Fitting a helical minibinder to a CENP-V/GFA domain

The site on this CENP-V/GFA domain-containing protein from Venturia poses a problem of mixed chemistry. Part of it is a helix bearing leucine, methionine and phenylalanine, and part is a group of strands and loops where nonpolar side chains lie among hydroxyls, charges and backbone amides. A binder must cover the greasy surface without burying polar groups that it cannot pair.

Target sequence: MATINPPHEYKGSCQCGQVVFKASLSKPLTEPPYRITNCSCSICTRNGILNVYVPRSDVTFLSGWDALKNFRFNTRSVEHKFCPECGSSVLIDPLCFYNGVEGFEKAPDILGLNVRMFEGVDVKKLELTGQGAFATLREMMGSGPA

Starting binder, 75 residues: SRQERRIARLESLIEELVRLIAEEEISERKVRSVMRQILDVLEAMQEENGDDVLDIIADLAHILEPAKFQYENRQ

This is the structural model for those sequences.
């Protein structure tokens, strides 16, 4: 998608600063189409995870990518990446699920970034979307062709 | 168990959904049919009201959100 307005850059880090990244979004995080997923699963509720889903290509890790540790639970289909030094839940990488399916060379390479890691973001001003797969599917079915 | 079979069914349907969305020409009819089938399975699972079931349903959002992003950007 071509950018009509200047990109909006968000810098994020874990608590201890080992992991630092930037996300270049085409619109402010507070505005559509960026949806902040308030997932009700046990790991997201325990760690206060609020996700925005963005293409990996829009994210630049300035430091600490290799220091992140993975946790997989339930179906073990996605990697929850956290900083082992400070415990911050930084992002979700669903690549494990997609790598197991033939023809996924063209599949979406999308990260779920925990917006609580972003500098200068007041989460009370974000529009949170539904909880879990029901909300995701209903949004897909209701959005239809644009 | 019944829920294990439903989970396997869901994984298969999600794989099919992602394959359909990745095709050079998207069949809206097939995409919506697969999404309806996924919803039907989730509704059946939710009716059983187990805490483990609800946690699994919520976790599937992490797999579905990338597919939704791709689908909406192809529209």
């Amino acid at each position: 998608m071509a950018t009509i307005n200047p990109p909006h850059e968000y810098k994020g880090s874990c608590q201890c600063g080992q992991v630092v990244f930037k996300a270049s979004l085409s619109k402010p995080l507070t505005e559509p189409p960026y949806r902040i997923t308030n997932c009700s699963c046990s790991i997201c509720t325990r760690n206060g995870i609020l996700n925005v889903y963005v293409p990996r290509s829009d994210v630049t890790f300035l430091s600490g990518w290799d220091a992140l540790k993975n946790f997989r639970f339930n179906t073990r289909s996605v990697e929850h990446k956290f900083c082992p030094e400070c415990g911050s839940s930084v992002l979700i990488d669903p690549l494990c699920f997609y790598n197991g399916v033939e023809g996924f060379e063209k599949a979406p390479d999308i990260l779920g970034l925990n917006v609580r890691m972003f500098e200068g973001v007041d989460v009370k001003k974000l529009e949170l979307t539904g909880q879990g797969a029901f909300a995701t599917l209903r949004e897909m079915m209701g959005s239809g062709p644009a | 168990s019944r829920q294990e079979r439903r989970i396997a069914r869901l994984e298969s349907l999600i794989e099919e959904l992602v394959r359909l969305i990745a095709e050079e020409e998207i069949s809206e009819r097939k995409v919506r049919s697969v999404m309806r089938q996924i919803l039907d399975v989730l509704e059946a699972m939710q009716e059983e009201n187990g805490d483990d079931v609800l946690d699994i349903i919520a976790d599937l959002a992490h797999i579905l959100e990338p597919a939704k992003f791709q689908y909406e950007n192809r529209q």

All structures and binding effects described here come from a predictive model, and none from a laboratory measurement. Each variant is built on, and compared with, the best design so far, called the reference. Mutations are always in the binder.

At the start, the binder's first helix rests on target Phe97, Tyr98 and Phe104, and its second on target Phe134, Leu137 and Met141. Its third helix reaches target Cys41 and Ser42, while its fourth crosses the site beside target Tyr53.

Binding-wise, the Gln46Tyr + His62Phe + Tyr71Phe variant is predicted to be impaired. In the reference, Gln46 lies against target Phe134 and Tyr71 against target Met140, while His62 sits among target Cys39, Val78 and Ile92 and hydrogen-bonds to target Tyr53. Phenylalanine cannot make that bond, which may matter, but the variant has no reliable modelled position and the three mutations cannot be judged separately.

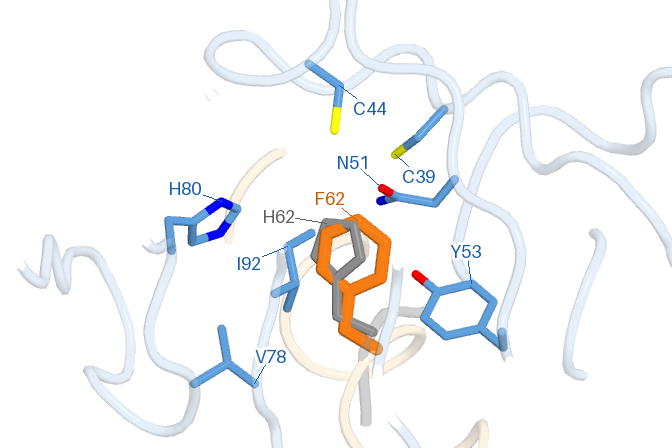
His62Phe near target Tyr53, Val78 and Ile92, with the old side chain in gray, the new one in orange and target residues in blue. In every panel, a dashed line is a polar contact in that particular model; the discussion ignores those that don't recur across predictions.

According to the prediction, the Ile63Phe variant binds the target worse than the reference. Ile63, in the fourth helix, contacts target Ser77 and Phe97, and its backbone hydrogen-bonds to target Tyr98. The model cannot place the variant with confidence. Both side chains are nonpolar, so the ring's size or shape is the likelier difficulty.

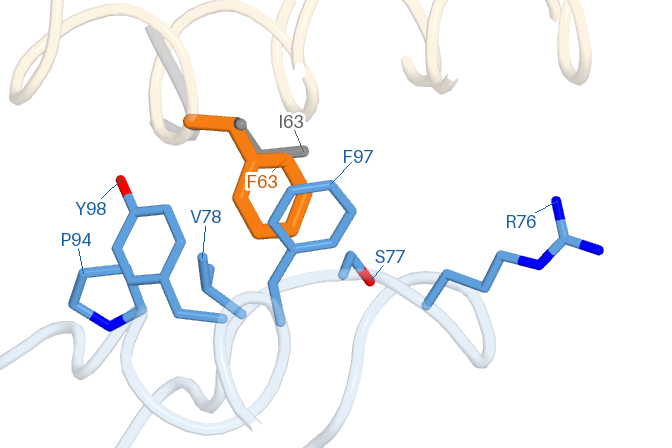
Ile63Phe with target Ser77, Val78, Phe97 and Tyr98.

The Ile56Met variant's affinity is estimated to be close to that of the reference. Ile56, in the third helix, only grazes target Asn74, and methionine just as lightly brushes Asn74 and Thr75. So peripheral a side chain seems to contribute little, and isoleucine stays.

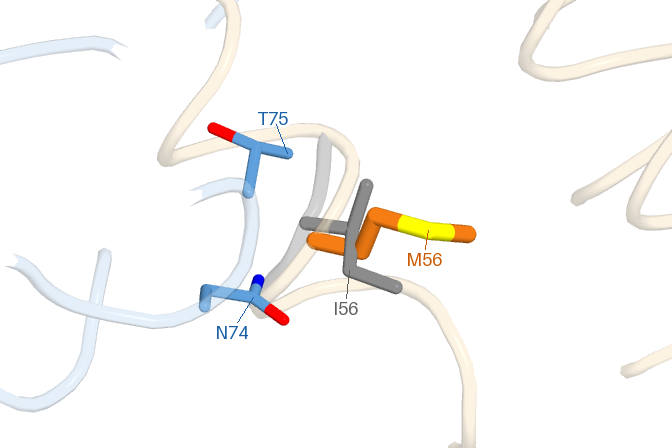
Ile56Met beside target Asn74 and Thr75.

Relative to the reference, Val18Met + Glu43Gln + Glu72Asp is expected to bind worse. Val18 meets the rings of target Tyr98 and Phe104, Glu43 leans on target Phe134, and Glu72 has no lasting partner. Methionine may be too long for valine's place, but with no dependable structure the cause remains open.

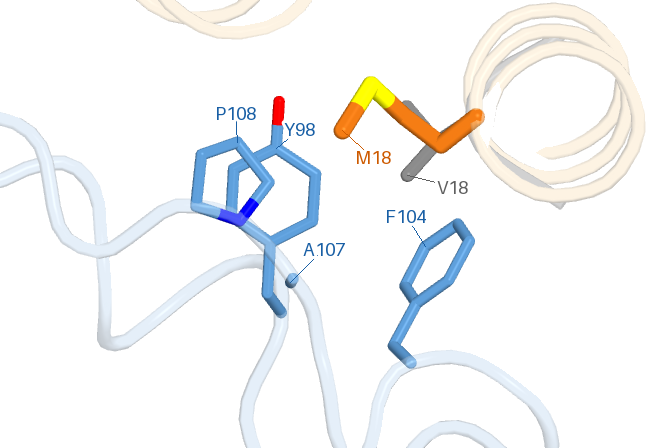
Val18Met with target Tyr98, Phe104, Ala107 and Pro108.

In the presence of Glu11Arg, modelled binding appears enhanced. Glu11, in the first helix, scarcely reaches target Thr75 and Ser77. Arginine hydrogen-bonds to Ser77 and lies against target Phe97, presumably helped by its length and its ability to donate hydrogen bonds. Although a few packing contacts lapse elsewhere, this variant becomes the reference.

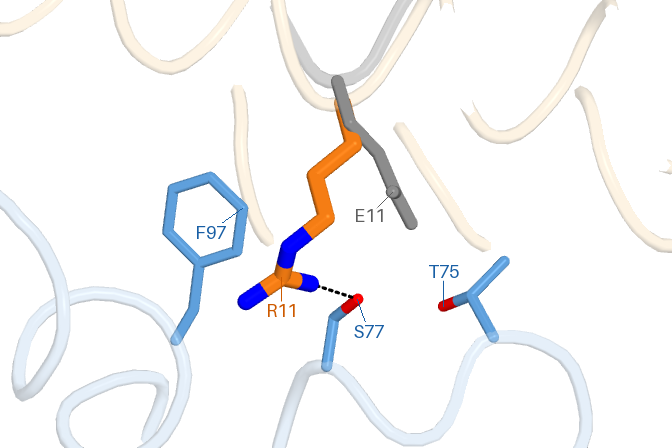
Glu11Arg with target Thr75, Ser77 and Phe97.

Binding-wise, Arg11Met + Asp55Met is predicted to be severely impaired, and no trustworthy arrangement emerges. Methionine can replace neither the bond from Arg11 to target Ser77 nor those from Asp55 to the side chain and backbone of target Ser42. The loss of these polar attachments is a plausible cause, though the share of each is unknown.

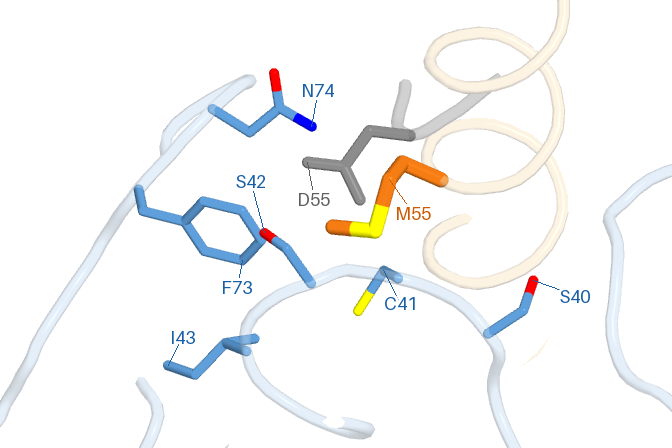
Asp55Met, laid onto the earlier design's pose, with target Cys41, Ser42 and Asn74.

According to the prediction, Asp59Leu + Leu64Ile + Glu65Lys binds far worse than the reference. All three sit in the fourth helix, where Asp59 hydrogen-bonds to target Thr75, Leu64 nestles against target Ala133, Thr136 and Leu137, and Glu65 hydrogen-bonds to Thr136. The variant removes one carboxylate, reverses the charge of another and adds a branch close to the helix backbone. Any of these could be responsible, and its placement is too uncertain to tell.

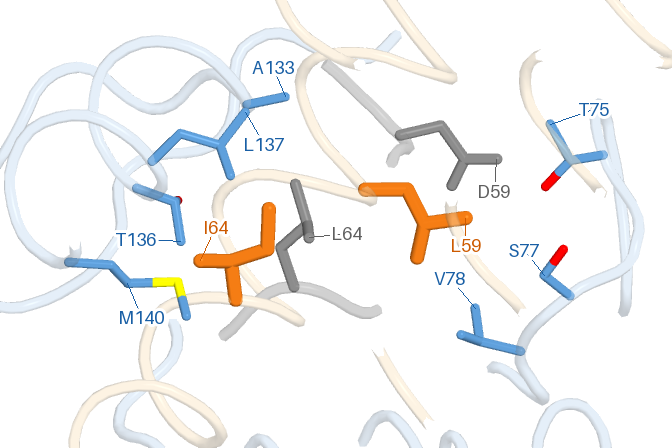
Asp59Leu and Leu64Ile, laid onto the earlier design's pose, with target Thr75, Ala133, Thr136 and Leu137.

The Ala58His variant's affinity is estimated to be about that of the reference. Alanine touches target Cys41, whereas histidine also reaches target Cys39, Ser40, Gln131 and Gly132. There is room for a ring, but the added contact brings no evident gain, perhaps because burying a polar imidazole has its own cost. Alanine is retained.

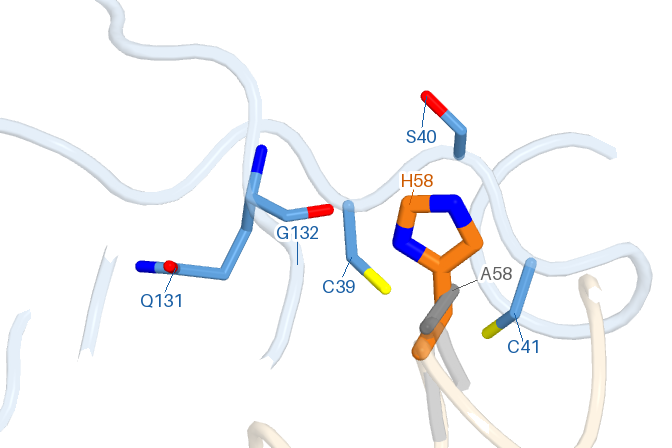
Ala58His with target Cys39, Ser40, Cys41, Gln131 and Gly132.

Relative to the reference, Asp55Ile + Ala58Ser + Leu64Asn is expected to bind much worse, and the model finds no convincing fit. Isoleucine cannot supply the carboxylate that pairs with target Ser42, while serine and asparagine put polar groups where nonpolar ones met target Cys41 and Leu137. This is the second heavy loss involving Asp55, although both times other mutations accompany it.

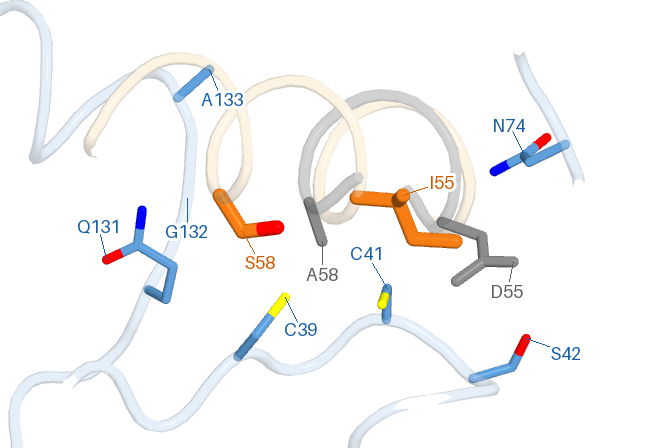
Asp55Ile and Ala58Ser, laid onto the earlier design's pose, with target Cys41, Ser42 and Asn74.

In the presence of Pro66Ala, computed binding appears greatly enhanced. Pro66 contacts target Pro94, Pro108 and Ile110, and alanine keeps only Ile110, so local packing does not explain the gain. Proline lacks the amide hydrogen that a helix normally uses, and replacing it may let the fourth helix settle better. Consistent with this, the backbone of binder Ile56 now bonds to target Asn74, and binder Asp59 to the backbone of target Arg76. The variant becomes the reference.

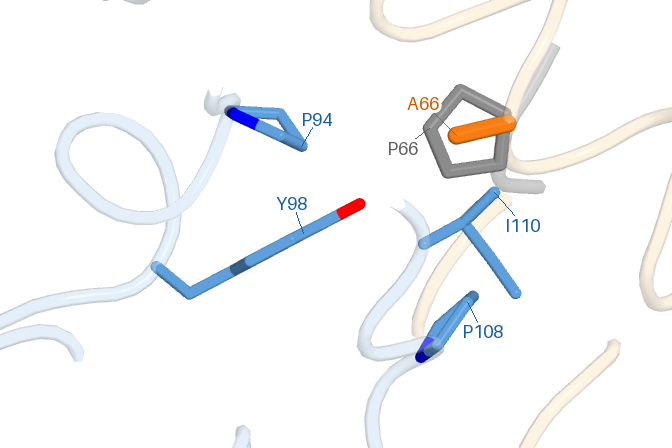
Pro66Ala with target Pro94, Tyr98, Pro108 and Ile110.

Binding-wise, Leu60Asp + Ala61Asn + Glu65Gln is predicted to be improved. Leu60 lies on target Thr75 and Phe97, contacts that aspartate gives up. Asn61 hydrogen-bonds to the backbone of target Ala133, which alanine hardly touched, and Gln65 trades glutamate's bond with target Thr136 for bonds with target Thr37 and Tyr53. Neutral amides both donate and accept hydrogen bonds, which may suit this region. Credit belongs to the set, and all three mutations are carried forward.

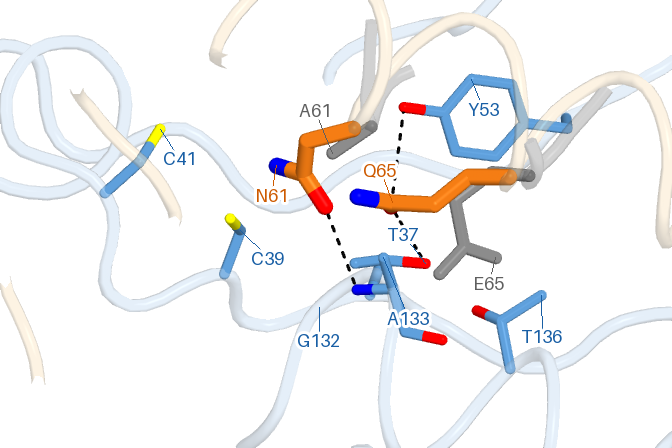
Glu65Gln and Ala61Asn with target Thr37, Tyr53, Ala133 and Thr136.

According to the prediction, Glu72Arg binds about as well as the reference. Glu72, near the binder's end, only skims target Met140. Arginine forms a salt bridge with target Glu139 but also approaches the positive charge of target Arg35. Attraction and repulsion may cancel, and glutamate stays.

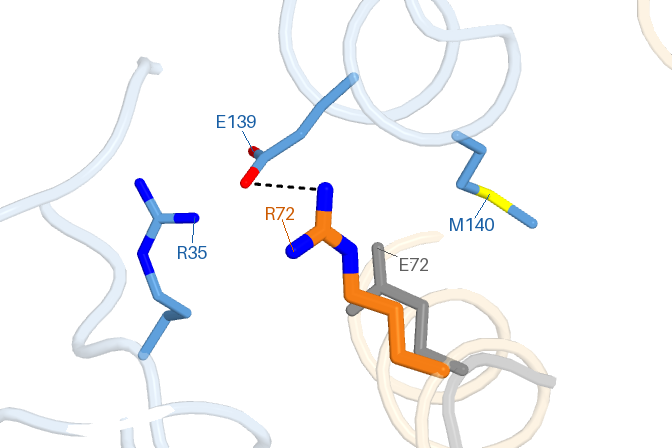
Glu72Arg with target Arg35, Glu139 and Met140.

The Gln65Val variant's affinity is estimated to be far lower than that of the reference. Valine still touches target Tyr53 but loses glutamine's hydrogen bonds to it and to target Thr37. As the only mutation, it shows that this position matters. The likely need is a side chain long and polar enough to pair with a target hydroxyl, though valine's poor fit to helices may also contribute.

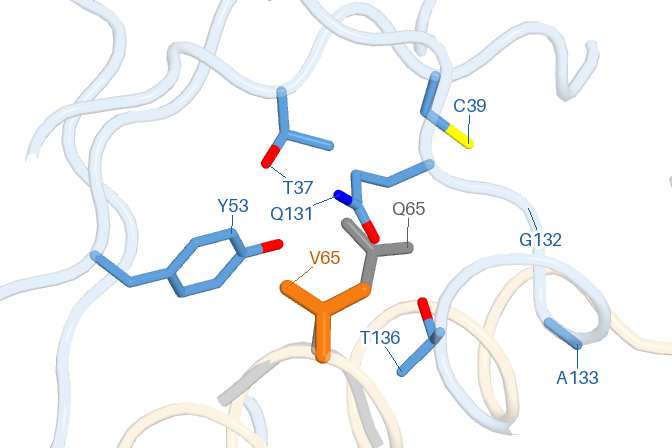
Gln65Val with target Thr37, Tyr53 and Thr136.

Relative to the reference, Glu43Arg + Asp59Asn is expected to bind much worse. Glu43 by now forms a salt bridge with target Arg138, whereas arginine merely brushes target Phe134. Asp59 hydrogen-bonds to the backbone of target Thr75, Arg76 and Ser77, as suits a carboxylate facing a run of amide groups. Asparagine keeps a bond to Thr75 and finds the backbone of target Phe73, but loses that network, and binder Arg11 lets go of the same loop. Either lost negative charge could account for the result.

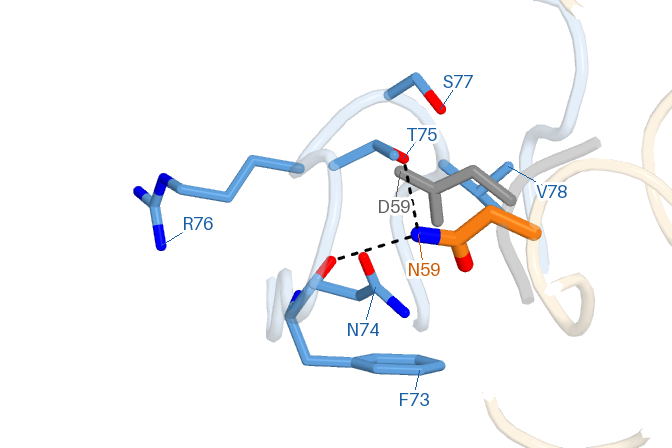
Asp59Asn with the target loop from Phe73 to Val78.

In the presence of Lys68Gln + Gln70Met, modelled binding appears enhanced. Gln68 gives up lysine's salt bridge with target Glu139, hydrogen-bonds to the backbone of target Ala133, and stays against target Thr136 and Met140. Met70 extends glutamine's contact with target Pro108 to Ile110, a nonpolar pair suited to methionine. Binder Glu72 also gains a salt bridge with target Arg35. The contributions cannot be separated, and both mutations enter the reference.

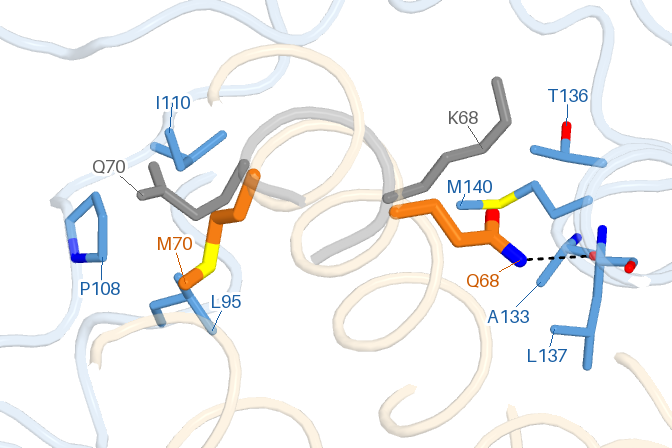
Lys68Gln and Gln70Met with target Pro108, Ile110, Ala133, Thr136 and Met140.

Binding-wise, Ile63Val is predicted to be impaired. Isoleucine now packs against target Val78, while valine, one carbon shorter, only grazes Val78, Pro94 and Leu95. Binder Arg11 also loses its bonds to target Thr75 and Ser77. With phenylalanine having fared worse in the starting design, the position seems to call for a side chain of intermediate size, and isoleucine is kept.

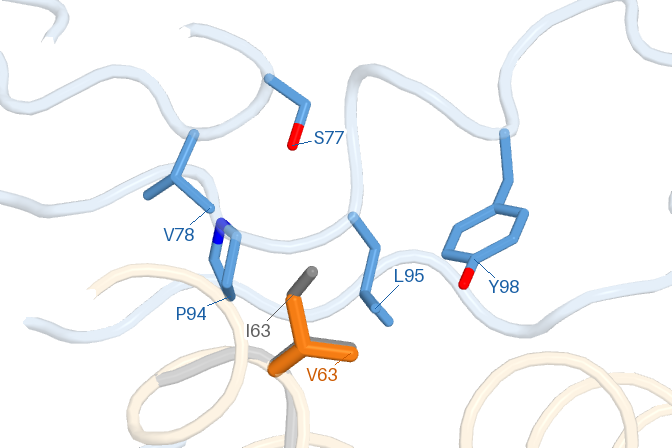
Ile63Val with target Val78, Pro94 and Leu95.

The best design overall is Glu11Arg + Leu60Asp + Ala61Asn + Glu65Gln + Pro66Ala + Lys68Gln + Gln70Met. It is predicted to bind far better than the starting binder, and its interface is modelled with confidence.

Final binder: SRQERRIARLRSLIEELVRLIAEEEISERKVRSVMRQILDVLEAMQEENGDDVLDIIADDNHILQAAQFMYENRQ

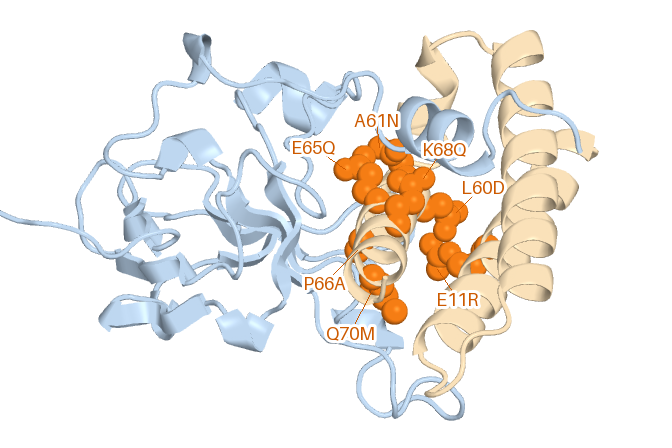
The whole final complex, with the target in pale blue, the binder in pale orange and side chains that differ from the start as orange spheres.

For this target, the predictions favor a fourth helix with matched polar and nonpolar partners. The clearest evidence, from single mutations, supports alanine over proline at binder position 66, glutamine over valine at 65 beside target Tyr53, and isoleucine at 63 against target Val78. In the first helix it supports arginine at 11, facing target Thr75 and Ser77.

Evidence from combined mutations points to carboxylates at binder positions 55, 59 and 43, facing target Ser42, the Thr75 to Ser77 loop and Arg138, respectively. It is also consistent with amides at 61 and 68 for the backbone of target Ala133, and methionine at 70 for target Pro108 and Ile110. Binder Met35, Leu39, Leu42 and Phe69 provide nonpolar packing in the model but are untested, while positions 56, 58 and 72 each tolerate a substitution without benefit. The predictions discourage proline at 66, a larger or smaller side chain at 63, and nonpolar replacements for the residues that hydrogen-bond to the target's hydroxyls and loop backbone.